Engineer: The target is a nuclear transport factor 2 family protein from Pseudomonadota: MAMTEDHTNAAAVKETLDGLIHGVSGHSFEVLDSLYHRDMRTYLLLNDGTLMRNDKKGFMAFIKNNMGALKDDDPWVKYHLVEADDTHGHIVVSRKNDATGRYQLISLSIDFVFEDGRWQITREVIMTRDAATDA

The starting minibinder is: SEAEELIGEAAGAADFFAGMTIDDDDDDEVTEEQIENLEIIIRLLKRAANVKDVSEEMRRELERKLEKMERILERLKRRYRRQQ

Co-folded model of the target and the binder:
């Protein structure tokens, strides 16, 4: 019996995200670019409720400028929700890393579409807070 | 502390935006969204620099980031106006 309740689709979308989280240094920029849908949006929700928004171009510029700092080894990842049907996926996940320039708890709500034979990210809602205060 | 969280958020947002900056020679249009994001970062940096518990070293660093972001904002606003 598969480990997820929606055996094929949920497993596939989680595997896509696992590859980003744990194997990013092995991805070329072109491969990373292919994982993000052309119409994707990111939303960074700051602690005071202010929302910063970016499209794919802005987000991929971030990736391009920070490729050398991207890490495969994220010691803390917790999946809260993984679900998918034939065409849409949704993952809620938390990470602890320094991808934002500081070591932070990063909570993500990520939407996916199955298009062009692969799962592609269409939306990320990103919430951060400092993890260094957890000592 | 609340002060450390504000400082960290401001510095992180500034570094995040710097990572999203497109080459100055790029023909791509400057958007209102990019300008709005930078204005948000500038407000955060100003708030962080005014925290009473911030060290003098950190205040100087925040002010350097603030000055850099303000220069970028002015450049982006000029490009945006020319596009109109």
């Amino acid at each position: 019996m598969a480990m997820t309740e929606d055996h094929t689709n949920a497993a596939a979308v989680k595997e896509t995200l696992d590859g980003l989280i744990h194997g990013v240094s092995g991805h070329s920029f072109e491969v990373l670019d292919s994982l993000y849908h052309r119409d994707m949006r990111t939303y960074l929700l700051l602690n005071d409720g202010t929302l910063m928004r970016n499209d794919k171009k802005g987000f991929m510029a971030f990736i391009k400028n920070n490729m050398g700092a991207l890490k495969d080894d994220d010691p803390w990842v917790k999946y809260h929700l993984v679900e998918a049907d034939d065409t849409h996926g949704h993952i809620v996940v938390s990470r602890k890393n320094d991808a934002t320039g500081r070591y932070q708890l990063i909570s993500l709500s990520i939407d996916f579409v199955f298009e062009d034979g692969r799962w592609q990210i269409t939306r990320e809602v990103i919430m951060t807070r400092d993890a260094a205060t957890d000592a | 502390s609340e002060a450390e969280e504000l400082i960290g958020e401001a510095a992180g947002a500034a570094d995040f935006f710097a990572g999203m900056t497109i080459d100055d020679d790029d023909d791509d249009e400057v958007t209102e969204e990019q300008i709005e994001n930078l204005e948000i970062i500038i407000r955060l940096l100003k708030r962080a620099a005014n925290v009473k518990d911030v060290s003098e070293e950190m205040r100087r660093e925040l002010e350097r980031k603030l000055e850099k972001m303000e220069r970028i904002l002015e450049r982006l606003k000029r490009r945006y106006r020319r596009q109109q």

Analyst: All structures and outcomes here are predictions from a model, with no experimental measurement behind them.

Engineer: The first trial makes two swaps in the binder's first helix, G8F and D15M. What happens?

Analyst: Predicted affinity rises. G8 only grazes the target's R102, whereas F8 packs against T100 and R102. D15 has no stable partner, while M15 rests on the target's A99. The binder's A13 and F16 also pick up target M52 and I126, respectively, though G19 loses a backbone hydrogen bond to target N65. Added nonpolar contact probably helps, but the credit can't be divided. Both swaps enter the parent sequence, the best design so far.

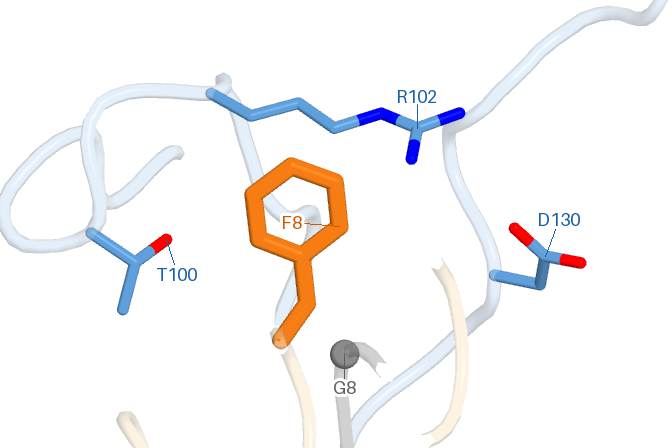
G8F beside target T100, R102 and D130, with the old side chain gray, the new one orange and target residues blue. The close-ups each come from a single predicted structure, whose polar contacts are dashed; the text goes by what most predictions agree on, which may be fewer bonds.

Engineer: What about E9Y with N37E?

Analyst: The pair is strongly disfavored by the calculation. In the parent sequence, E9 lies against target L46 and N47 and hydrogen-bonds to the N47 backbone. N37, in the second helix, packs against target M52 and bonds to the backbone of R53. Glutamate cannot donate a hydrogen bond as asparagine can, which may matter, but the variant has no reliable pose from which to read new contacts.

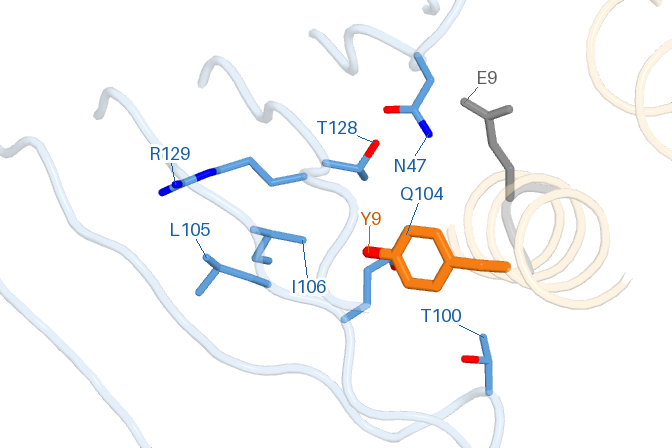
E9Y laid onto the earlier design's pose, near target N47, T100, Q104 and T128.

Engineer: And D28E, in the binder's loop?

Analyst: Predicted affinity is essentially unchanged. D28 forms a salt bridge with the target's K57. The longer glutamate keeps the negative charge and still touches K57, but without the bridge. The parent sequence keeps D28.

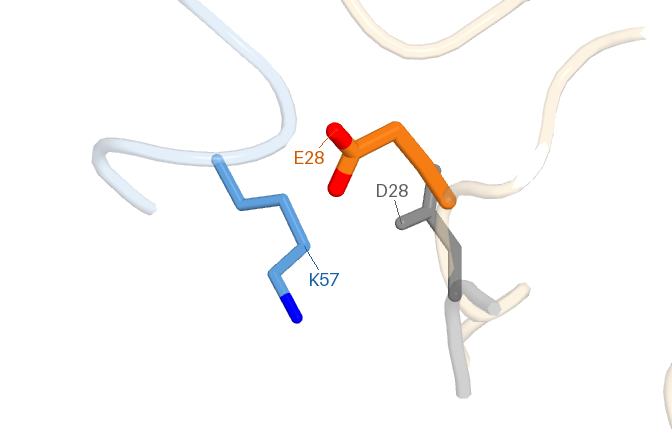
D28E next to target K57.

Engineer: How do F17I and I40L fare together?

Analyst: Predicted affinity falls. F17, in the first helix, covers the target's strand residues L44, M52, R53 and N54, while isoleucine only brushes M52 and N54. In the second helix, L40 meets target T50 and M52 just as I40 does. Either swap could be responsible, and neither is kept.

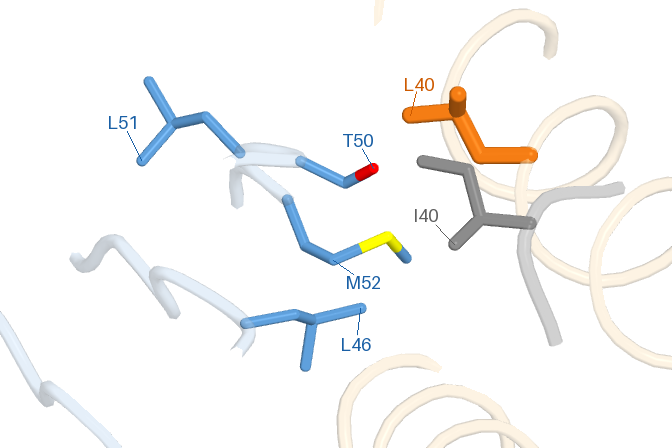
I40L among target L46, T50, L51 and M52.

Engineer: What does T21Q do?

Analyst: The calculation shows no real preference. Neither threonine nor glutamine makes lasting contact with the target from this loop position, so T21 stays.

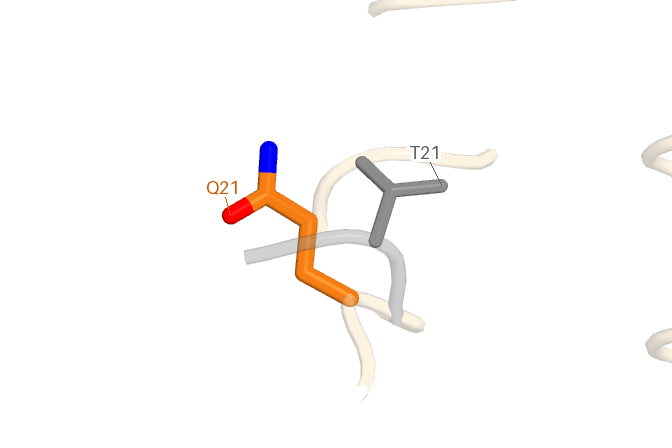
T21Q, with no target residue close enough to draw.

Engineer: What about F17A on its own?

Analyst: It is favored by the calculation and joins the parent sequence. Alanine gives up the ring's packing on target L44, M52, R53 and N54, leaving a faint touch on M52 and N54. Those contacts don't explain the gain. Perhaps a small side chain leaves neighbors room to settle. Isoleucine gives up the same packing, so that loss alone is unlikely to explain the F17I and I40L result.

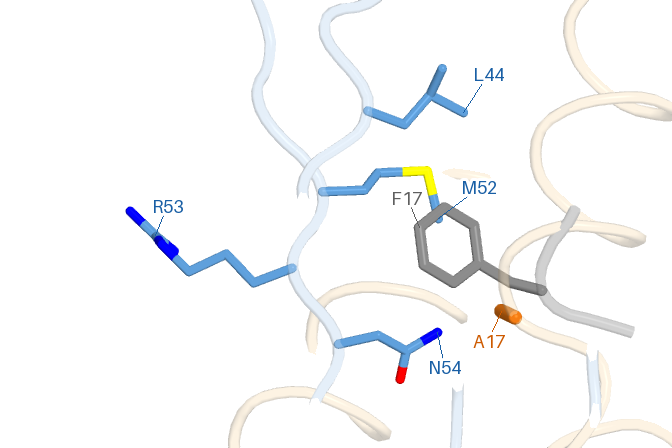
F17A facing target L44, M52, R53 and N54.

Engineer: The next trial pairs F16E with N37L.

Analyst: Predicted affinity drops, and the binder adopts a different pose. In the current parent sequence, F16 nestles among target T42, Y43, L44, M52, R53, N54 and I126, with its backbone hydrogen-bonded to N54. E16 holds none of this, plausibly because a charge is costly to bury there. L37 touches target L51, giving up the asparagine's M52 packing and R53 backbone bond. Both swaps are discarded.

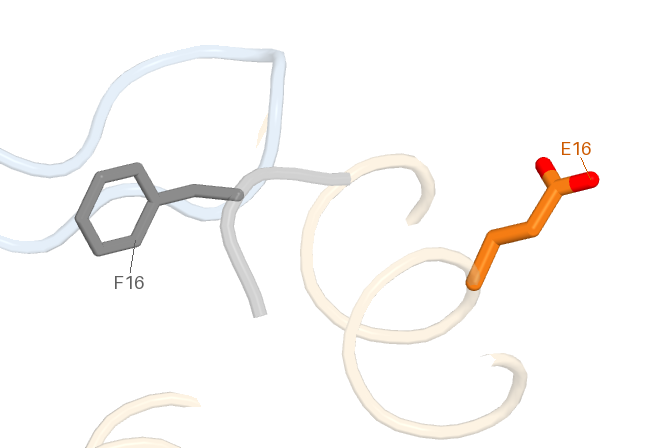
F16E, with the old binder laid onto the new pose and no target residue close enough to draw.

Engineer: And R60K, in the binder's third helix?

Analyst: Predicted affinity holds about level. The swap preserves the positive charge, and neither side chain engages the target. R60 remains.

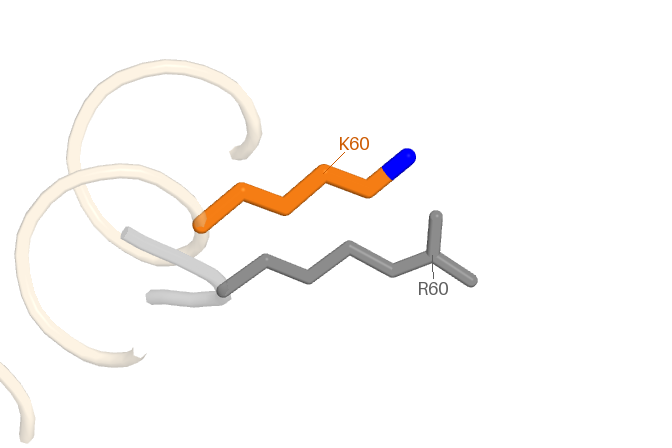
R60K, with no target residue near enough to show.

Engineer: What comes of E9A with F16Y?

Analyst: The calculation disfavors them. A9 loses the glutamate's hold on target L46 and N47. Y16 occupies much the same site as phenylalanine, trading target I126 for F59 and adding hydrogen bonds to T42 and the nearby backbone. Those bonds may not repay the cost of burying a hydroxyl, or the loss at position 9 may dominate. The parent sequence stands.

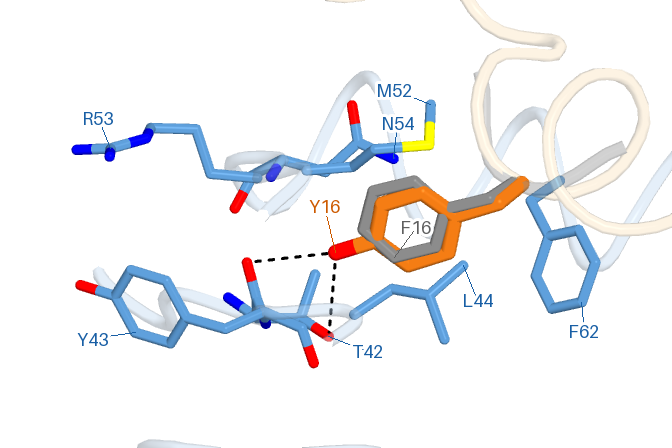
F16Y among target T42, Y43, L44, M52, R53, N54 and F62.

Engineer: How about E33D, in the second helix?

Analyst: Predicted affinity goes up, and D33 is carried forward. Both acids form a salt bridge with the target's R41 and lie against R53, so the contacts don't reveal why. The shorter aspartate may give up less flexibility in making the same bridge.

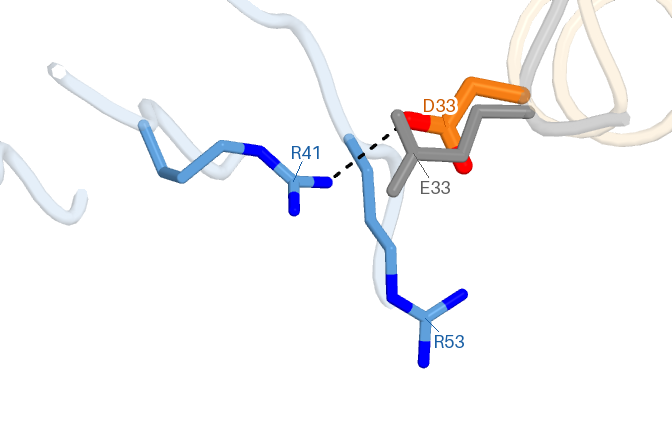
E33D beside target R41 and R53.

Engineer: Now A13L together with D33A?

Analyst: Predicted affinity falls sharply. L13, in the first helix, adds target L46 to the M52 contact alanine already makes. A33 loses the R41 salt bridge and hardly reaches R53. The binder's E29 gains a backbone hydrogen bond to target K57, but E5 loses its bridge to target R102, E9 leaves L46 and F16 leaves Y43. Removing the acid and crowding the helix are both plausible causes. Neither swap stays.

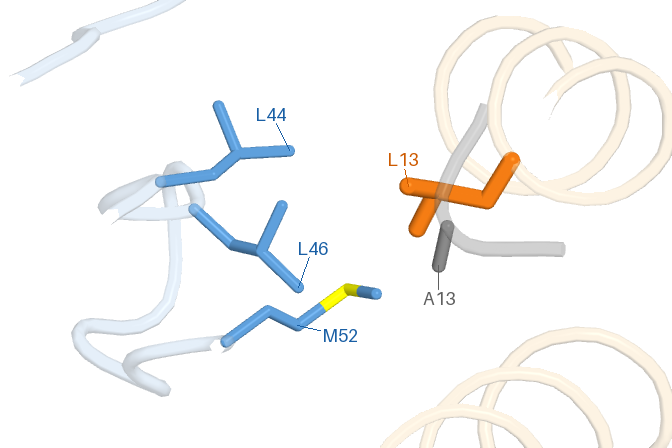
A13L against target L44, L46 and M52.

Engineer: What does K77Q change?

Analyst: Next to nothing in predicted affinity. It removes a charge from the third helix, where neither residue has a stable target contact. The parent sequence retains K77.

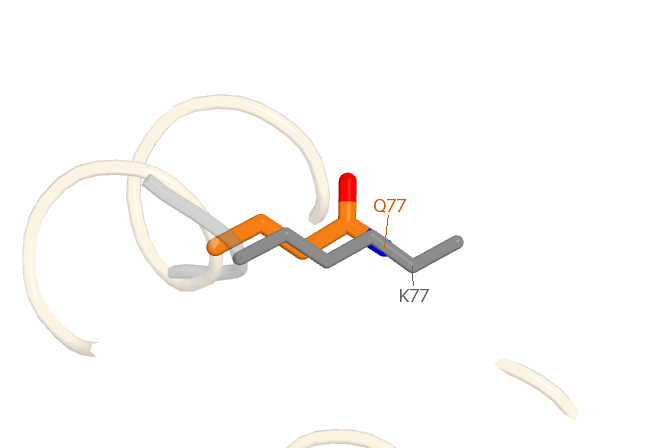
K77Q, with no target residue within drawing range.

Engineer: And E5S with F16L, both in the first helix?

Analyst: They are heavily disfavored by the calculation and are dropped. S5 loses the salt bridge to target R102 and merely skims D130. L16 keeps the backbone bond to target N54 but packs only against L44 and F62, suggesting that leucine cannot fill the site as a flat ring does. The binder's E36 also loses its bridge to target R53. The trial doesn't separate these losses.

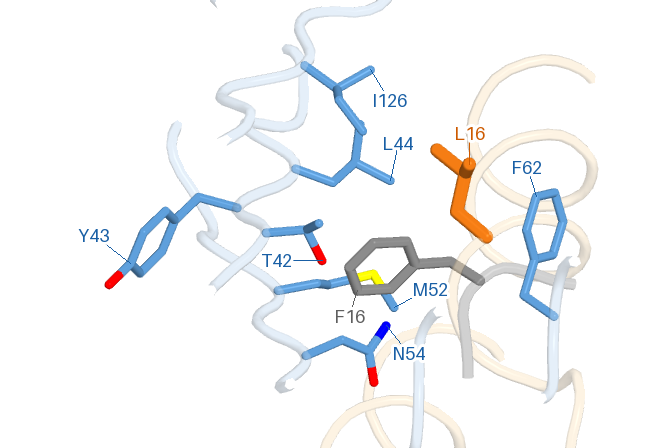
F16L among target T42, Y43, L44, M52, N54, F62 and I126.

Engineer: What happens when D28E is combined with R43Y?

Analyst: Predicted affinity declines, and the pose shifts. E28 gives up the bridge to target K57 and scarcely touches it. In the second helix, Y43 loses the arginine's light contact with target T50, and the binder's M15 comes off target N66. D28E alone is neutral in an earlier parent sequence, which casts suspicion on R43Y or the combination. Neither is adopted.

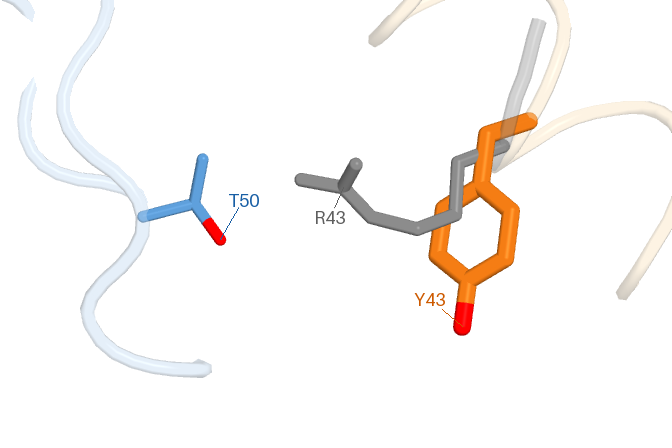
R43Y near target T50.

Engineer: And D28K with I40M?

Analyst: Predicted affinity falls steeply, so the parent sequence is unchanged. K28 puts a positive charge beside the target's K57, where aspartate forms a salt bridge. M40 keeps the isoleucine's contacts with target T50 and M52, while the binder's E9 slips off target L46. Repulsion is the likelier cause, though methionine may contribute.

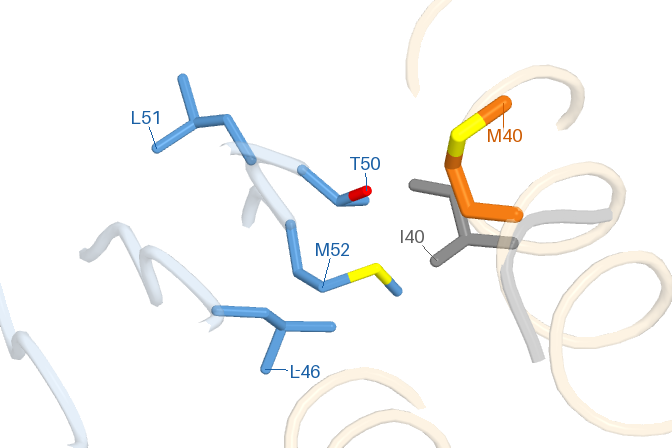
I40M among target L46, T50, L51 and M52.

Engineer: What about A11N and G12L, in the first helix?

Analyst: The calculation favors the pair, and both are kept. Position 11 makes no lasting contact either way. G12 only grazes target L44, T100 and G101, whereas L12 packs against L44 and T100, and the binder's F8 gains packing on target T100 and Q104. There are costs: binder E5 nears the like-charged target D130, E9 loses L46 and its N47 backbone bond, and I41 leaves M52. Leucine filling a gap is the natural reading, although it isn't tried alone.

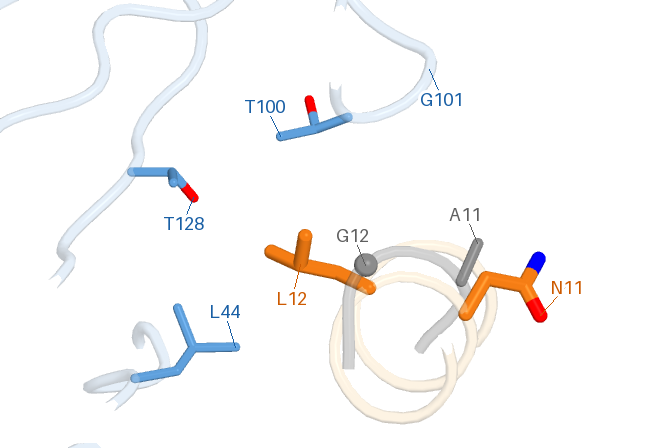
G12L and A11N, with target L44, T100, G101 and T128.

Engineer: And A18P, just after that helix?

Analyst: Predicted affinity barely moves. A18 lightly touches target A61, F62 and N65, while proline settles against A61. The binder's I41 regains target M52, but M15 loses T100, so the changes may cancel. A18 stays.

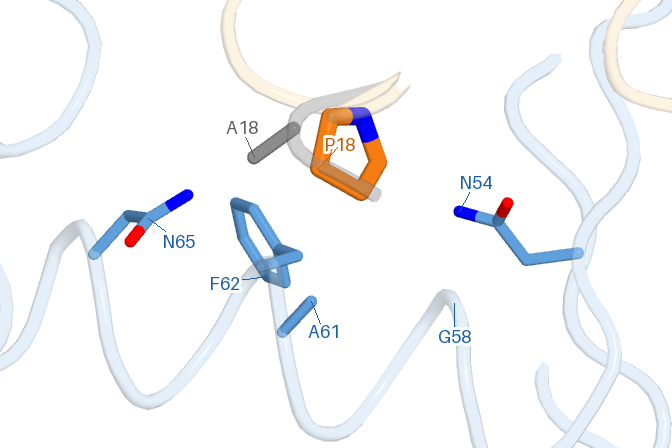
A18P near target N54, G58, A61, F62 and N65.

Engineer: Which design comes out best overall?

Analyst: The one carrying G8F, A11N, G12L, D15M, F17A and E33D. Its predicted affinity is far above the start's, and its interface is modelled with confidence: SEAEELIFEANLAAMFAAGMTIDDDDDDEVTEDQIENLEIIIRLLKRAANVKDVSEEMRRELERKLEKMERILERLKRRYRRQQ

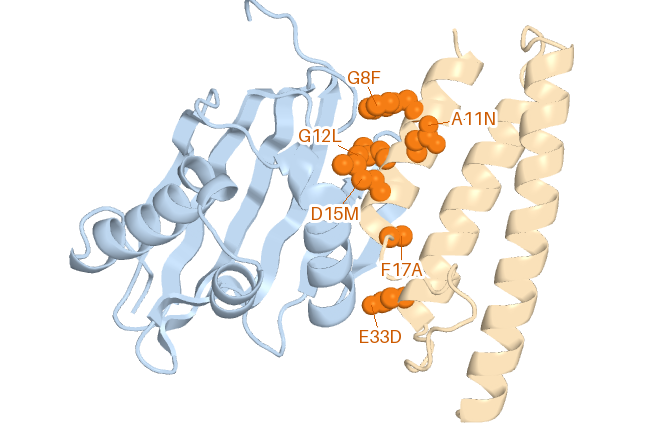
The final complex, with the target pale blue, the binder pale orange and side chains that differ from the start as orange spheres.

Engineer: So what does this target want from a binder?

Analyst: The predictions favor a nonpolar face on the first helix. Binder F16 sits among the target's strands, around L44, M52 and N54. F8, L12 and M15 all meet target T100, with M15 also reaching F62 and N66. Small alanines suit positions 13 and 17. From the second helix, I40 covers target T50 and M52, and N37 hydrogen-bonds to the R53 backbone.

Around this core, the predictions favor acids facing the target's basic residues: E5 with R102, D28 with K57, E36 with R53, and position 33 with R41, where aspartate is preferred to glutamate. Binder R47 pairs with target D48, and E9 hydrogen-bonds to target N47. The swaps tried at noncontacting positions 21, 60 and 77 make little difference.

The calculation argues against a large ring at 17. It also disfavors designs that replace F16, E9, N37 or I40, remove the acid at 5 or 33, enlarge A13, put tyrosine at 43, or place a positive charge beside target K57. Those warnings come from paired swaps, so each is less certain on its own.